# Reading a nanobody interface on THAP domain-containing protein 4

The target was THAP domain-containing protein 4 from bees (Anthophila), possibly a single domain of it.

Target sequence: MKKLTMHEAIKPLAWLKGIWKTRENCPGNGKFPTITPFEYHEEMNWYSIGQPILNYVAKSWDAETKKPLHYEMGFLKIIPDTNKIHLLLSHNFGVTTIEEGTFEDKIIKLRSTNITRPTKGASSHKVIKIQREFKLIENCLQHKLYMATENTPELHEHLCAVYIRKDDA

Starting nanobody: DVQLQESGGGLVQAGGSLRLSCAASGSIDNLRQIGWWRQAPGKEREFVARILLTGTKELADSVKGRFTISIDSAENTLALQMNRLKPEDTAVYYCFAFRFFEYWGQGTQVTVSS

Predicted structure:
Amino acid sequence: MKKLTMHEAIKPLAWLKGIWKTRENCPGNGKFPTITPFEYHEEMNWYSIGQPILNYVAKSWDAETKKPLHYEMGFLKIIPDTNKIHLLLSHNFGVTTIEEGTFEDKIIKLRSTNITRPTKGASSHKVIKIQREFKLIENCLQHKLYMATENTPELHEHLCAVYIRKDDA
Amino acid sequence: DVQLQESGGGLVQAGGSLRLSCAASGSIDNLRQIGWWRQAPGKEREFVARILLTGTKELADSVKGRFTISIDSAENTLALQMNRLKPEDTAVYYCFAFRFFEYWGQGTQVTVSS
């Protein structure tokens, strides 16, 4: 099996590449005004197969019960000759999202521009806005996610976690 | 999306009992939190009861000792048993779940007559 060289177009985000996991003694925190706060663990993988994109898979589970929570996967790309990025995701709760934003240094900021679900069967309330930040701080990755819903329309921090890199070689 | 459908509302005399049920699409055991909120006319929606992913149950002070919340995994439903009902329990009762974001049912009317 040949090792594929990371495509030049996505190399500005090479710092994101790898398998990242929350430490057992440092779980992520979840909160929102309508729920009791909880703790979670997450593993995410940002990888390249030589195309001008990063592939992304993230899996989370409850820190106490170990039950699976979120699973999301998709693709990140840089718009050529810009610092603009697109993140396209599918989520295991039946939603797809298009998130757009920018990178600068070792910070990625994204906001949802499309949140789509199947047309059949309606929830009474929708997520209306998602914002995310990925930031590399002293070899640890931080991910913060903010959310607003129709019933809770102000943007609130929902998820926050810090990850360490597992070697990808 | 998670779809939630309530049933079991109705008219009942004070002191009586009623059992609400909520059916969910997909496995109810995988939701981070699932429970009940209610809204009386002219008032804000208020928390009634919930079950956390850990199995811990939380009830509002106003219903402790009178209401019981449970999950029937075989039927994939959430239930709210309401005993010793009072006129102030009159409200629309909403099933609520949280996974990535909020999911609400359409509501079922509970009316407690004097």
């Amino acid at each position: 099996m040949k090792k594929l060289t990371m495509h030049e177009a996505i190399k500005p985000l090479a710092w994101l590449k790898g398998i990242w996991k929350t430490r057992e003694n440092c779980p992520g925190n979840g909160k929102f005004p309508t729920i009791t706060p909880f703790e979670y663990h997450e593993e995410m993988n940002w990888y390249s197969i030589g195309q001008p994109i990063l592939n992304y898979v993230a899996k989370s589970w409850d820190a106490e019960t170990k039950k699976p929570l979120h699973y999301e996967m998709g693709f990140l790309k840089i718009i050529p000759d810009t610092n603009k990025i697109h993140l396209l995701l599918s989520h295991n709760f039946g939603v797809t999202t298009i998130e757009e934003g920018t990178f600068e240094d070792k910070i990625i900021k994204l906001r949802s521009t499309n949140i789509t679900r199947p047309t059949k069967g309606a929830s009474s309330h929708k997520v209306i806005k998602i914002q995310r930040e990925f930031k590399l701080i002293e070899n640890c990755l931080q991910h913060k996610l903010y959310m607003a819903t129709e019933n809770t329309p102000e943007l609130h921090e929902h998820l926050c976690a810090v990850y360490i890199r597992k070697d990808d070689a | 999306d998670v779809q939630l459908q309530e049933s079991g509302g109705g008219l009942v005399q004070a002191g009586g009992s009623l059992r609400l049920s909520c059916a969910a699409s997909g496995s109810i055991d995988n939701l981070r939190q699932i429970g009940w909120w209610r809204q009386a006319p002219g008032k804000e929606r208020e928390f009634v009861a919930r079950i956390l992913l850990t199995g811990t149950k939380e009830l509002a002070d106003s219903v402790k000792g009178r209401f019981t919340i449970s999950i029937d995994s075989a039927e994939n439903t959430l239930a709210l048993q309401m005993n010793r009902l009072k006129p102030e329990d009159t409200a629309v009762y909403y099933c609520f779940a949280f996974r990535f974001f909020e999911y609400w049912g359409q509501g079922t009317q509970v009316t407690v007559s004097s």

Numbering runs sequentially along each chain, without an antibody scheme. All structures and outcomes here were computed, and none was checked by experiment.

The nanobody's CDR3 lay against a largely hydrophobic surface, with F98, F100 and F101 reaching target residues including F32, F93, M147 and H158. Binder E102 hydrogen-bonded to target T34, T149 and T152. CDR1 and CDR2 met the target's T34–T36 loop and D62–L69 stretch, while the framework touched the loop around target S123.

Each mutant was compared with the template, meaning the best design up to that point.

## 1. F96T

F96T left predicted affinity about the same, and the template stayed. Binder F96 had rested against target T34 and I35, whereas the smaller threonine made no steady contact. That packing apparently contributed little.

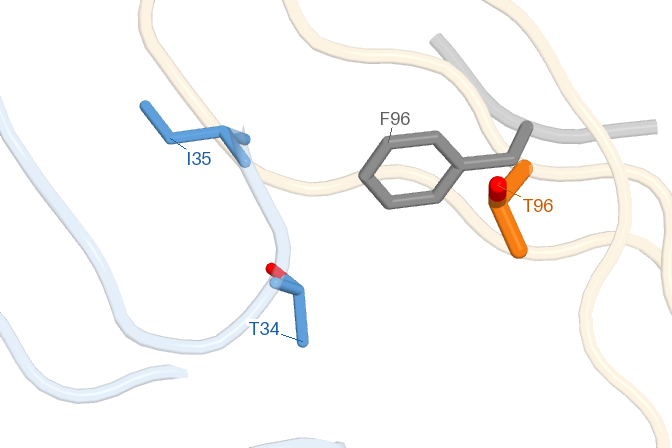
F96T near target T34 and I35, with the old side chain gray, the new one orange and target residues blue. These views use one predicted model apiece and draw its polar contacts as dashes; the text follows the consensus of the predictions, so the two can differ.

## 2. L53I+F98H

Predicted affinity decreased with L53I+F98H, which was set aside. Binder I53 kept target K67 but lost D62. At binder position 98, histidine kept target I35 and gained F38, but gave up F32, M147 and H158. Binder Q33 and E102 also each lost a hydrogen bond. A smaller, more polar ring may suit this hydrophobic patch poorly, although the replacements were not separated.

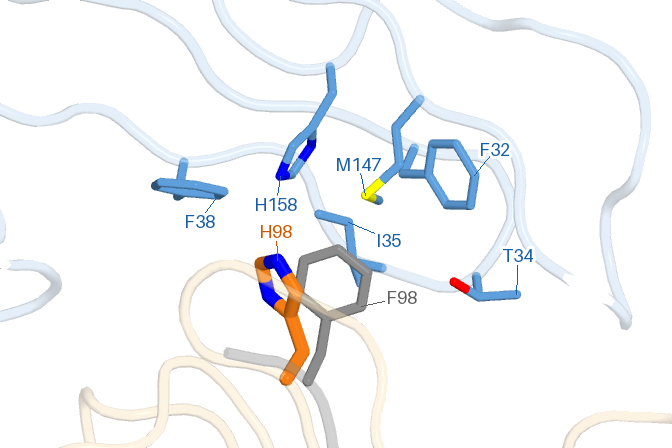
F98H with target F32, I35, F38, M147 and H158.

## 3. F96A+E102N

F96A+E102N caused a large decrease in predicted affinity and was discarded. No reliable binding pose emerged. In the template, binder F96 had touched target T34 and I35, and E102 had hydrogen-bonded to the target's threonines. Since mutant 1 tolerated losing the F96 ring, suspicion falls on the shorter, uncharged asparagine, though alanine could have contributed.

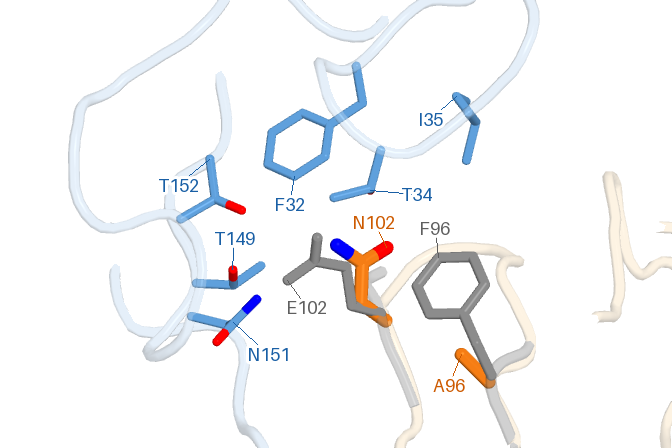
F96A+E102N laid onto the template's pose, near target T34, I35, T149 and T152.

## 4. Q33S+R50N+F101W+E102V

With Q33S+R50N+F101W+E102V, predicted affinity decreased sharply, so the template stood. The mutant could not be placed with confidence. Binder Q33, R50 and E102 had all hydrogen-bonded to the target's T34–T36 loop, and F101 had nestled against target F93, V95, V127 and M147. Shortening the polar side chains or enlarging the ring could each have disrupted the fit.

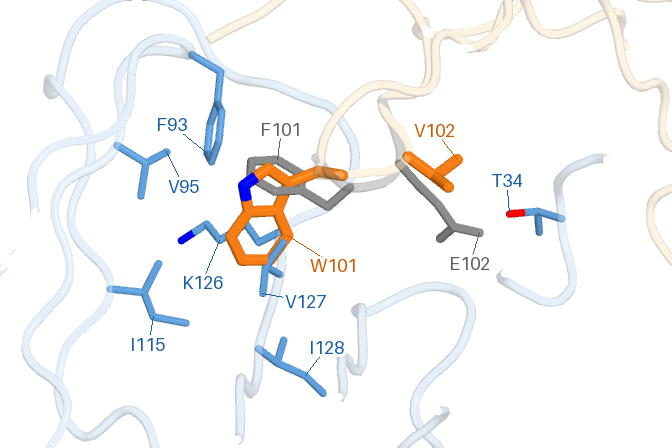
F101W and E102V laid onto the template's pose, near target T34, F93, V95 and V127.

## 5. F98V

F98V alone produced a large decrease in predicted affinity and was dropped. Its pose was uncertain. The binder's phenylalanine had spanned target F32, I35, M147 and H158, a reach that valine probably could not match. Being hydrophobic was evidently not enough here.

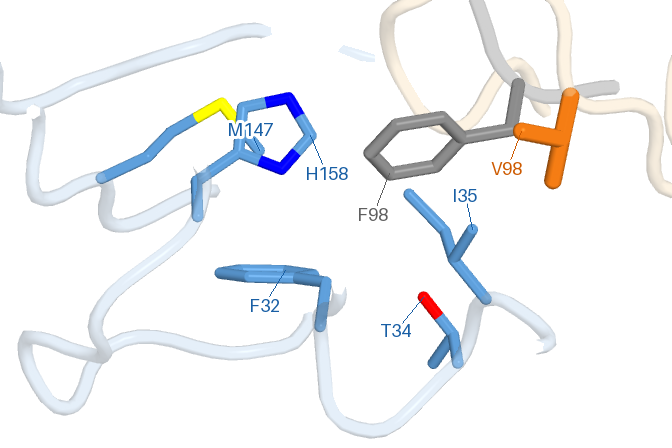
F98V with target F32, T34, I35, M147 and H158.

## 6. L52M+F98Y

L52M+F98Y decreased predicted affinity and was not kept. Binder L52 had packed against target T36, which methionine only grazed, and binder T54 lost target T65. Binder Y98 traded target F32 and M147 for F38 and a hydrogen bond to H158. This pair alone could not show which replacement was costly.

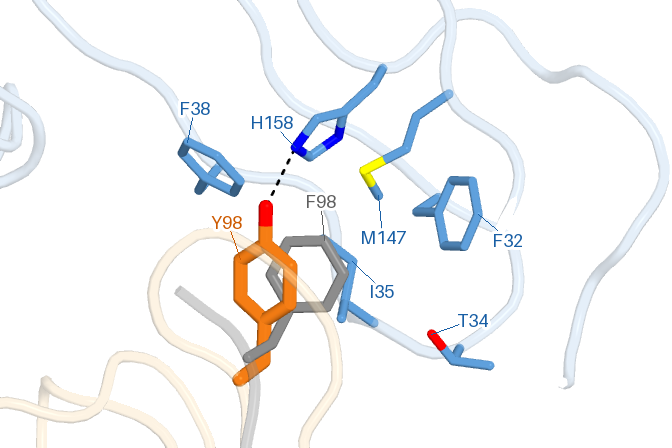
F98Y with target F32, I35, F38, M147 and H158.

## 7. L53K+F101M

Predicted affinity held roughly steady with L53K+F101M, leaving the template in place. Binder residue 53 moved from target D62 and K67 to T65. Binder M101 kept target F93 and found H125, but lost V95, V127 and M147. New contacts elsewhere, including binder R45 against target N151, may have offset the losses.

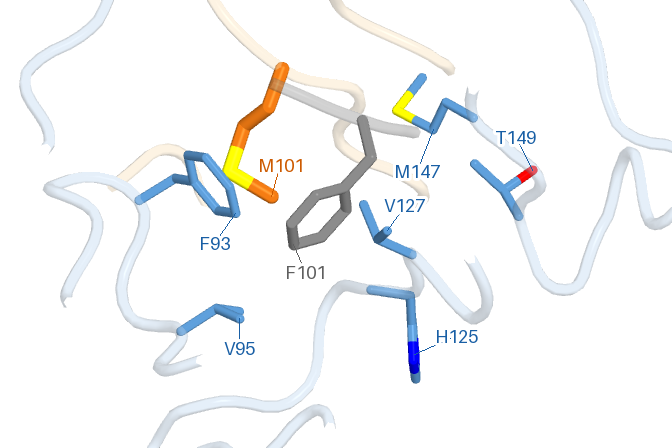
F101M with target F93, V95, H125, V127 and M147.

## 8. R50Q+R99K

R50Q+R99K made little difference to predicted affinity and was not adopted. Binder Q50 preserved the hydrogen bond to target T36. It lost the one to the target's T34 backbone, but binder Q33 picked that up, perhaps compensating. Binder R99 had only brushed target L69, N92 and F93, so little was lost when lysine made no lasting contact.

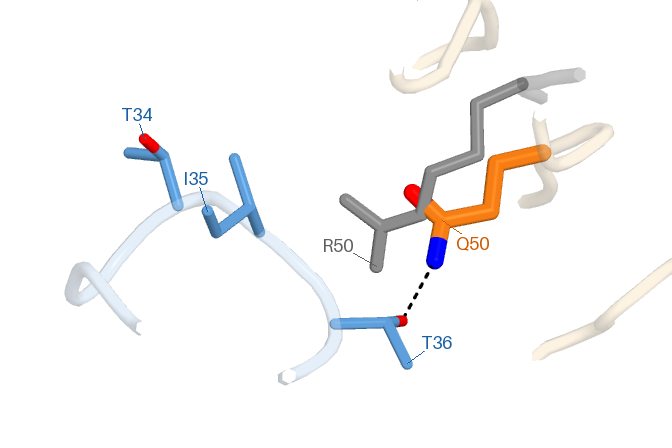
R50Q beside target T34, I35 and T36.

## 9. R32T

R32T increased predicted affinity, and this mutant became the template. The binder's arginine had lain against target F38 and L69, while threonine touched only F38. Contacts alone do not explain the gain. Possibly it helped to remove a long, charged side chain from a nonpolar patch.

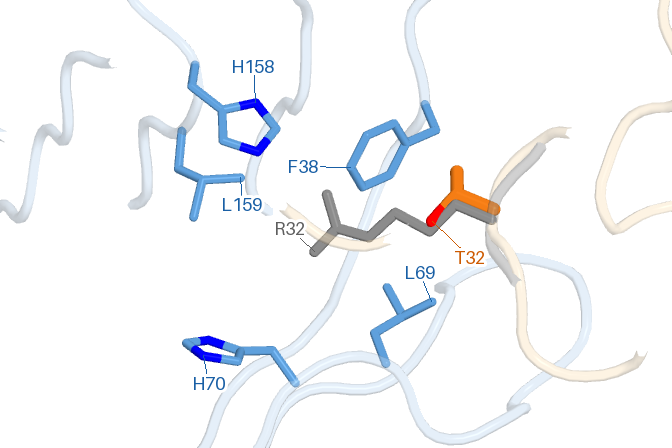
R32T near target F38 and L69.

## 10. F100L+F101L

A large decrease in predicted affinity followed F100L+F101L, and it was abandoned. At binder position 100, leucine kept target H70 and F93 and added L69, but lost L145 and L159. At binder position 101, it kept target F93 and V127 but lost V95. The leucines probably filled less of the space than the rings, though neither was tested alone.

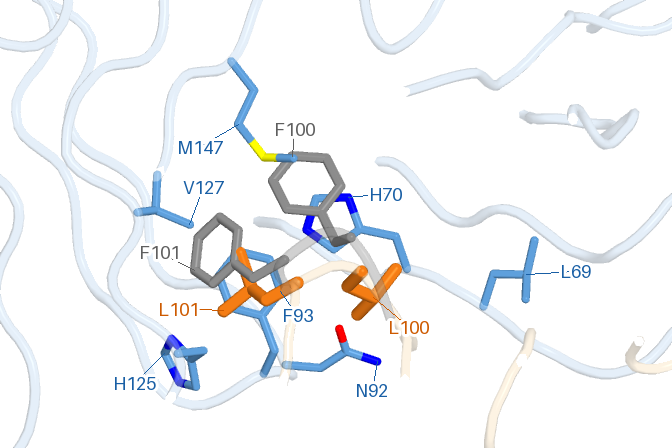
F100L+F101L with target L69, H70, F93 and V127.

## 11. F98Y

On its own, F98Y left predicted affinity essentially unchanged, and the template was retained. Binder Y98 again exchanged target F32 and M147 for F38 and a hydrogen bond to H158, apparently an even trade. This points toward L52M as the liability in mutant 6, although the template had changed since then.

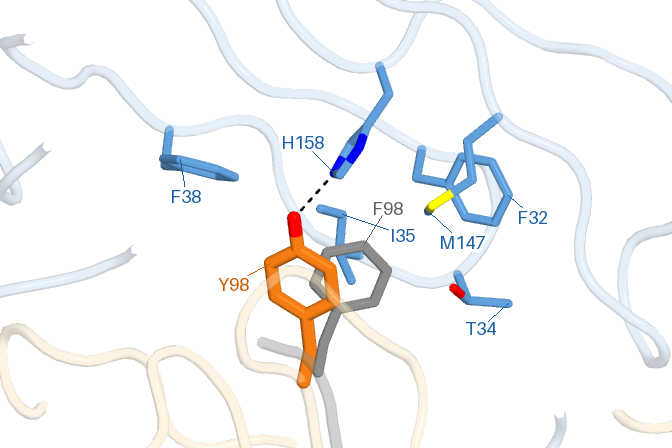
F98Y among target F32, I35, F38, M147 and H158.

## 12. T32L+L53S+F98Y+F100Y

Predicted affinity increased with T32L+L53S+F98Y+F100Y, and all were carried forward. Binder L32 touched target F38 and regained L69, now without arginine's charge. Binder S53 lost target D62, but both it and binder D29 formed backbone hydrogen bonds with target K67. Binder Y98 bonded to target H158 as before, while Y100 lost target L145 and gained L69 and H158, including a backbone hydrogen bond. Because F98Y alone had been neutral, the gain probably came from the other replacements or from the combination.

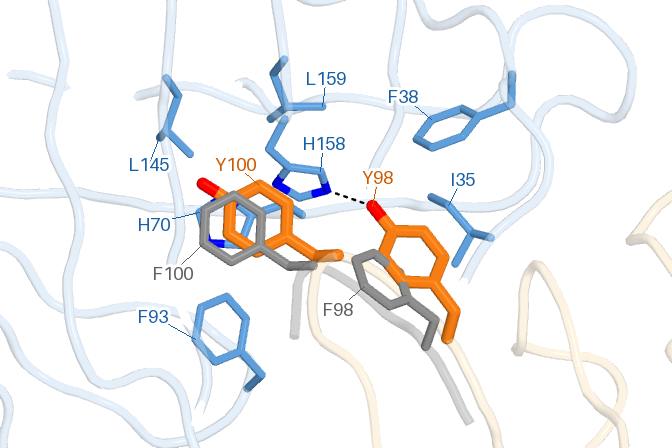
F98Y and F100Y with target I35, F38, H70, F93, H158 and L159.

## 13. L31K+L32M+R99L+E102R

L31K+L32M+R99L+E102R decreased predicted affinity greatly and went no further. No dependable pose was found. Binder L31 and R99 had scarcely met the target, while L32 had covered target F38 and L69. E102R reversed the charge of a hydrogen-bond acceptor set among target T34, T149 and T152, making it a plausible but unproven cause.

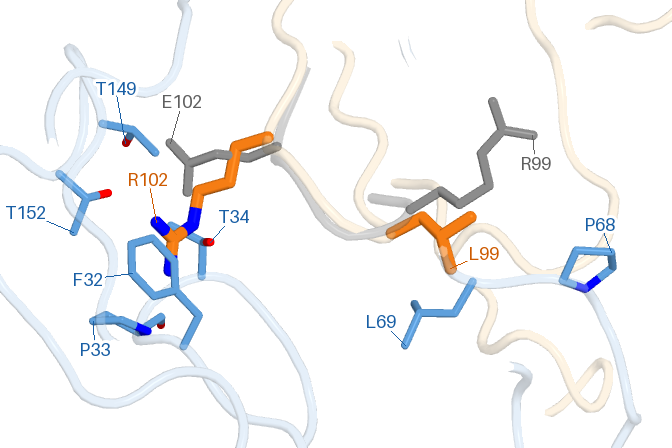
R99L and E102R laid onto the template's pose, near target T34, P68, L69, T149 and T152.

## 14. I34V+R99Q

I34V+R99Q increased predicted affinity and became the new template. Binder residue 34 had no steady target contact before or after. Binder R99 had only skimmed target P68 and L69, whereas glutamine hydrogen-bonded to their backbones and lay against target F93, which binder Y100 and F101 no longer touched. An amide suits exposed backbone, so Q99 is the likelier contributor, though an indirect effect of V34 remains possible.

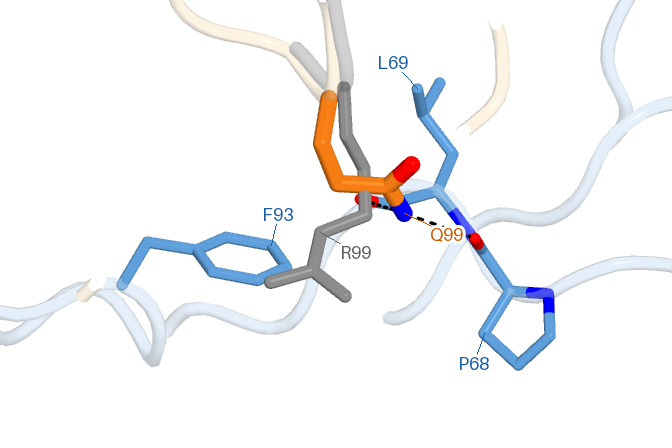
R99Q with target P68, L69 and F93.

## 15. Y98L

Y98L brought a large decrease in predicted affinity, so the tyrosine stayed. Binder L98 still touched target I35 and F38, but lost L69 and both the packing and the hydrogen bond with H158. Binder S53 and Q99 lost their bonds to target K67 and P68, respectively. Since phenylalanine had served about as well as tyrosine, the missing ring probably mattered more than the missing hydroxyl.

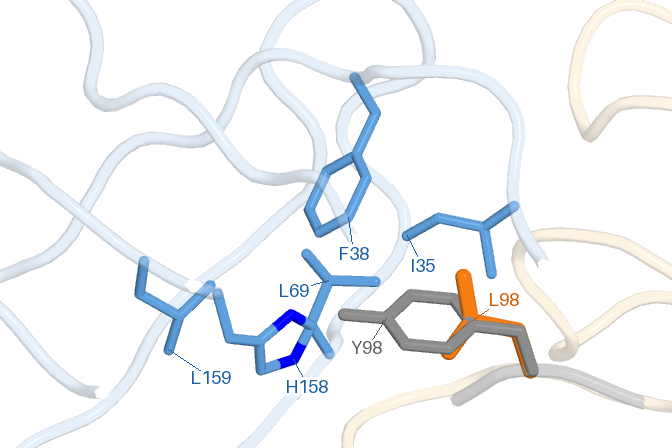
Y98L with target I35, F38, L69 and H158.

## What the target asks of a binder

The best design was mutant 14, carrying R32L+I34V+L53S+F98Y+R99Q+F100Y relative to the start. Its predicted affinity was far higher, and its interface was modelled with confidence.

Final nanobody: DVQLQESGGGLVQAGGSLRLSCAASGSIDNLLQVGWWRQAPGKEREFVARILSTGTKELADSVKGRFTISIDSAENTLALQMNRLKPEDTAVYYCFAYQYFEYWGQGTQVTVSS

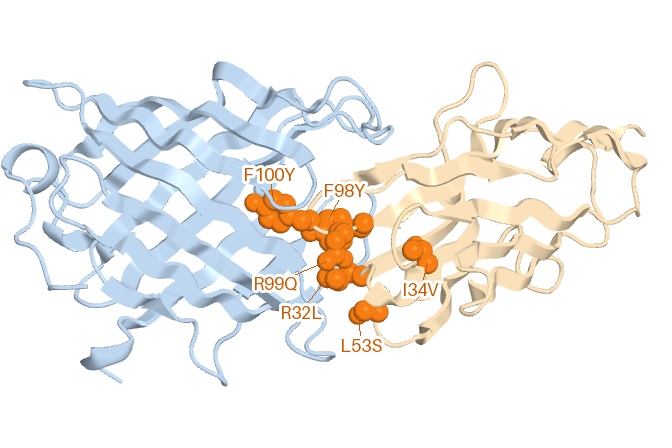
The whole final complex, with the target pale blue, the binder pale orange and side chains that differ from the start as orange spheres.

The predictions favor an interface carried by CDR3. The clearest preference is for phenylalanine or tyrosine at binder position 98, against target I35 and H158. They also favor rings at binder positions 100, facing target H70 and L159, and 101, facing target V95 and V127, although methionine was tolerated at 101 in one pairing. Binder E102 appears worth keeping for its bonds to target T34, T149 and T152, but it was never replaced alone.

Around this core, the predictions favor uncharged threonine or leucine at binder position 32, over target F38, and probably glutamine at 99, toward the target's P68–L69 backbone. Binder positions 50, 53 and 96 accepted some variation. They disfavor valine or leucine at binder position 98, paired leucines at 100 and 101 and, less certainly, histidine at 98, methionine at 52 or loss of the glutamate at 102.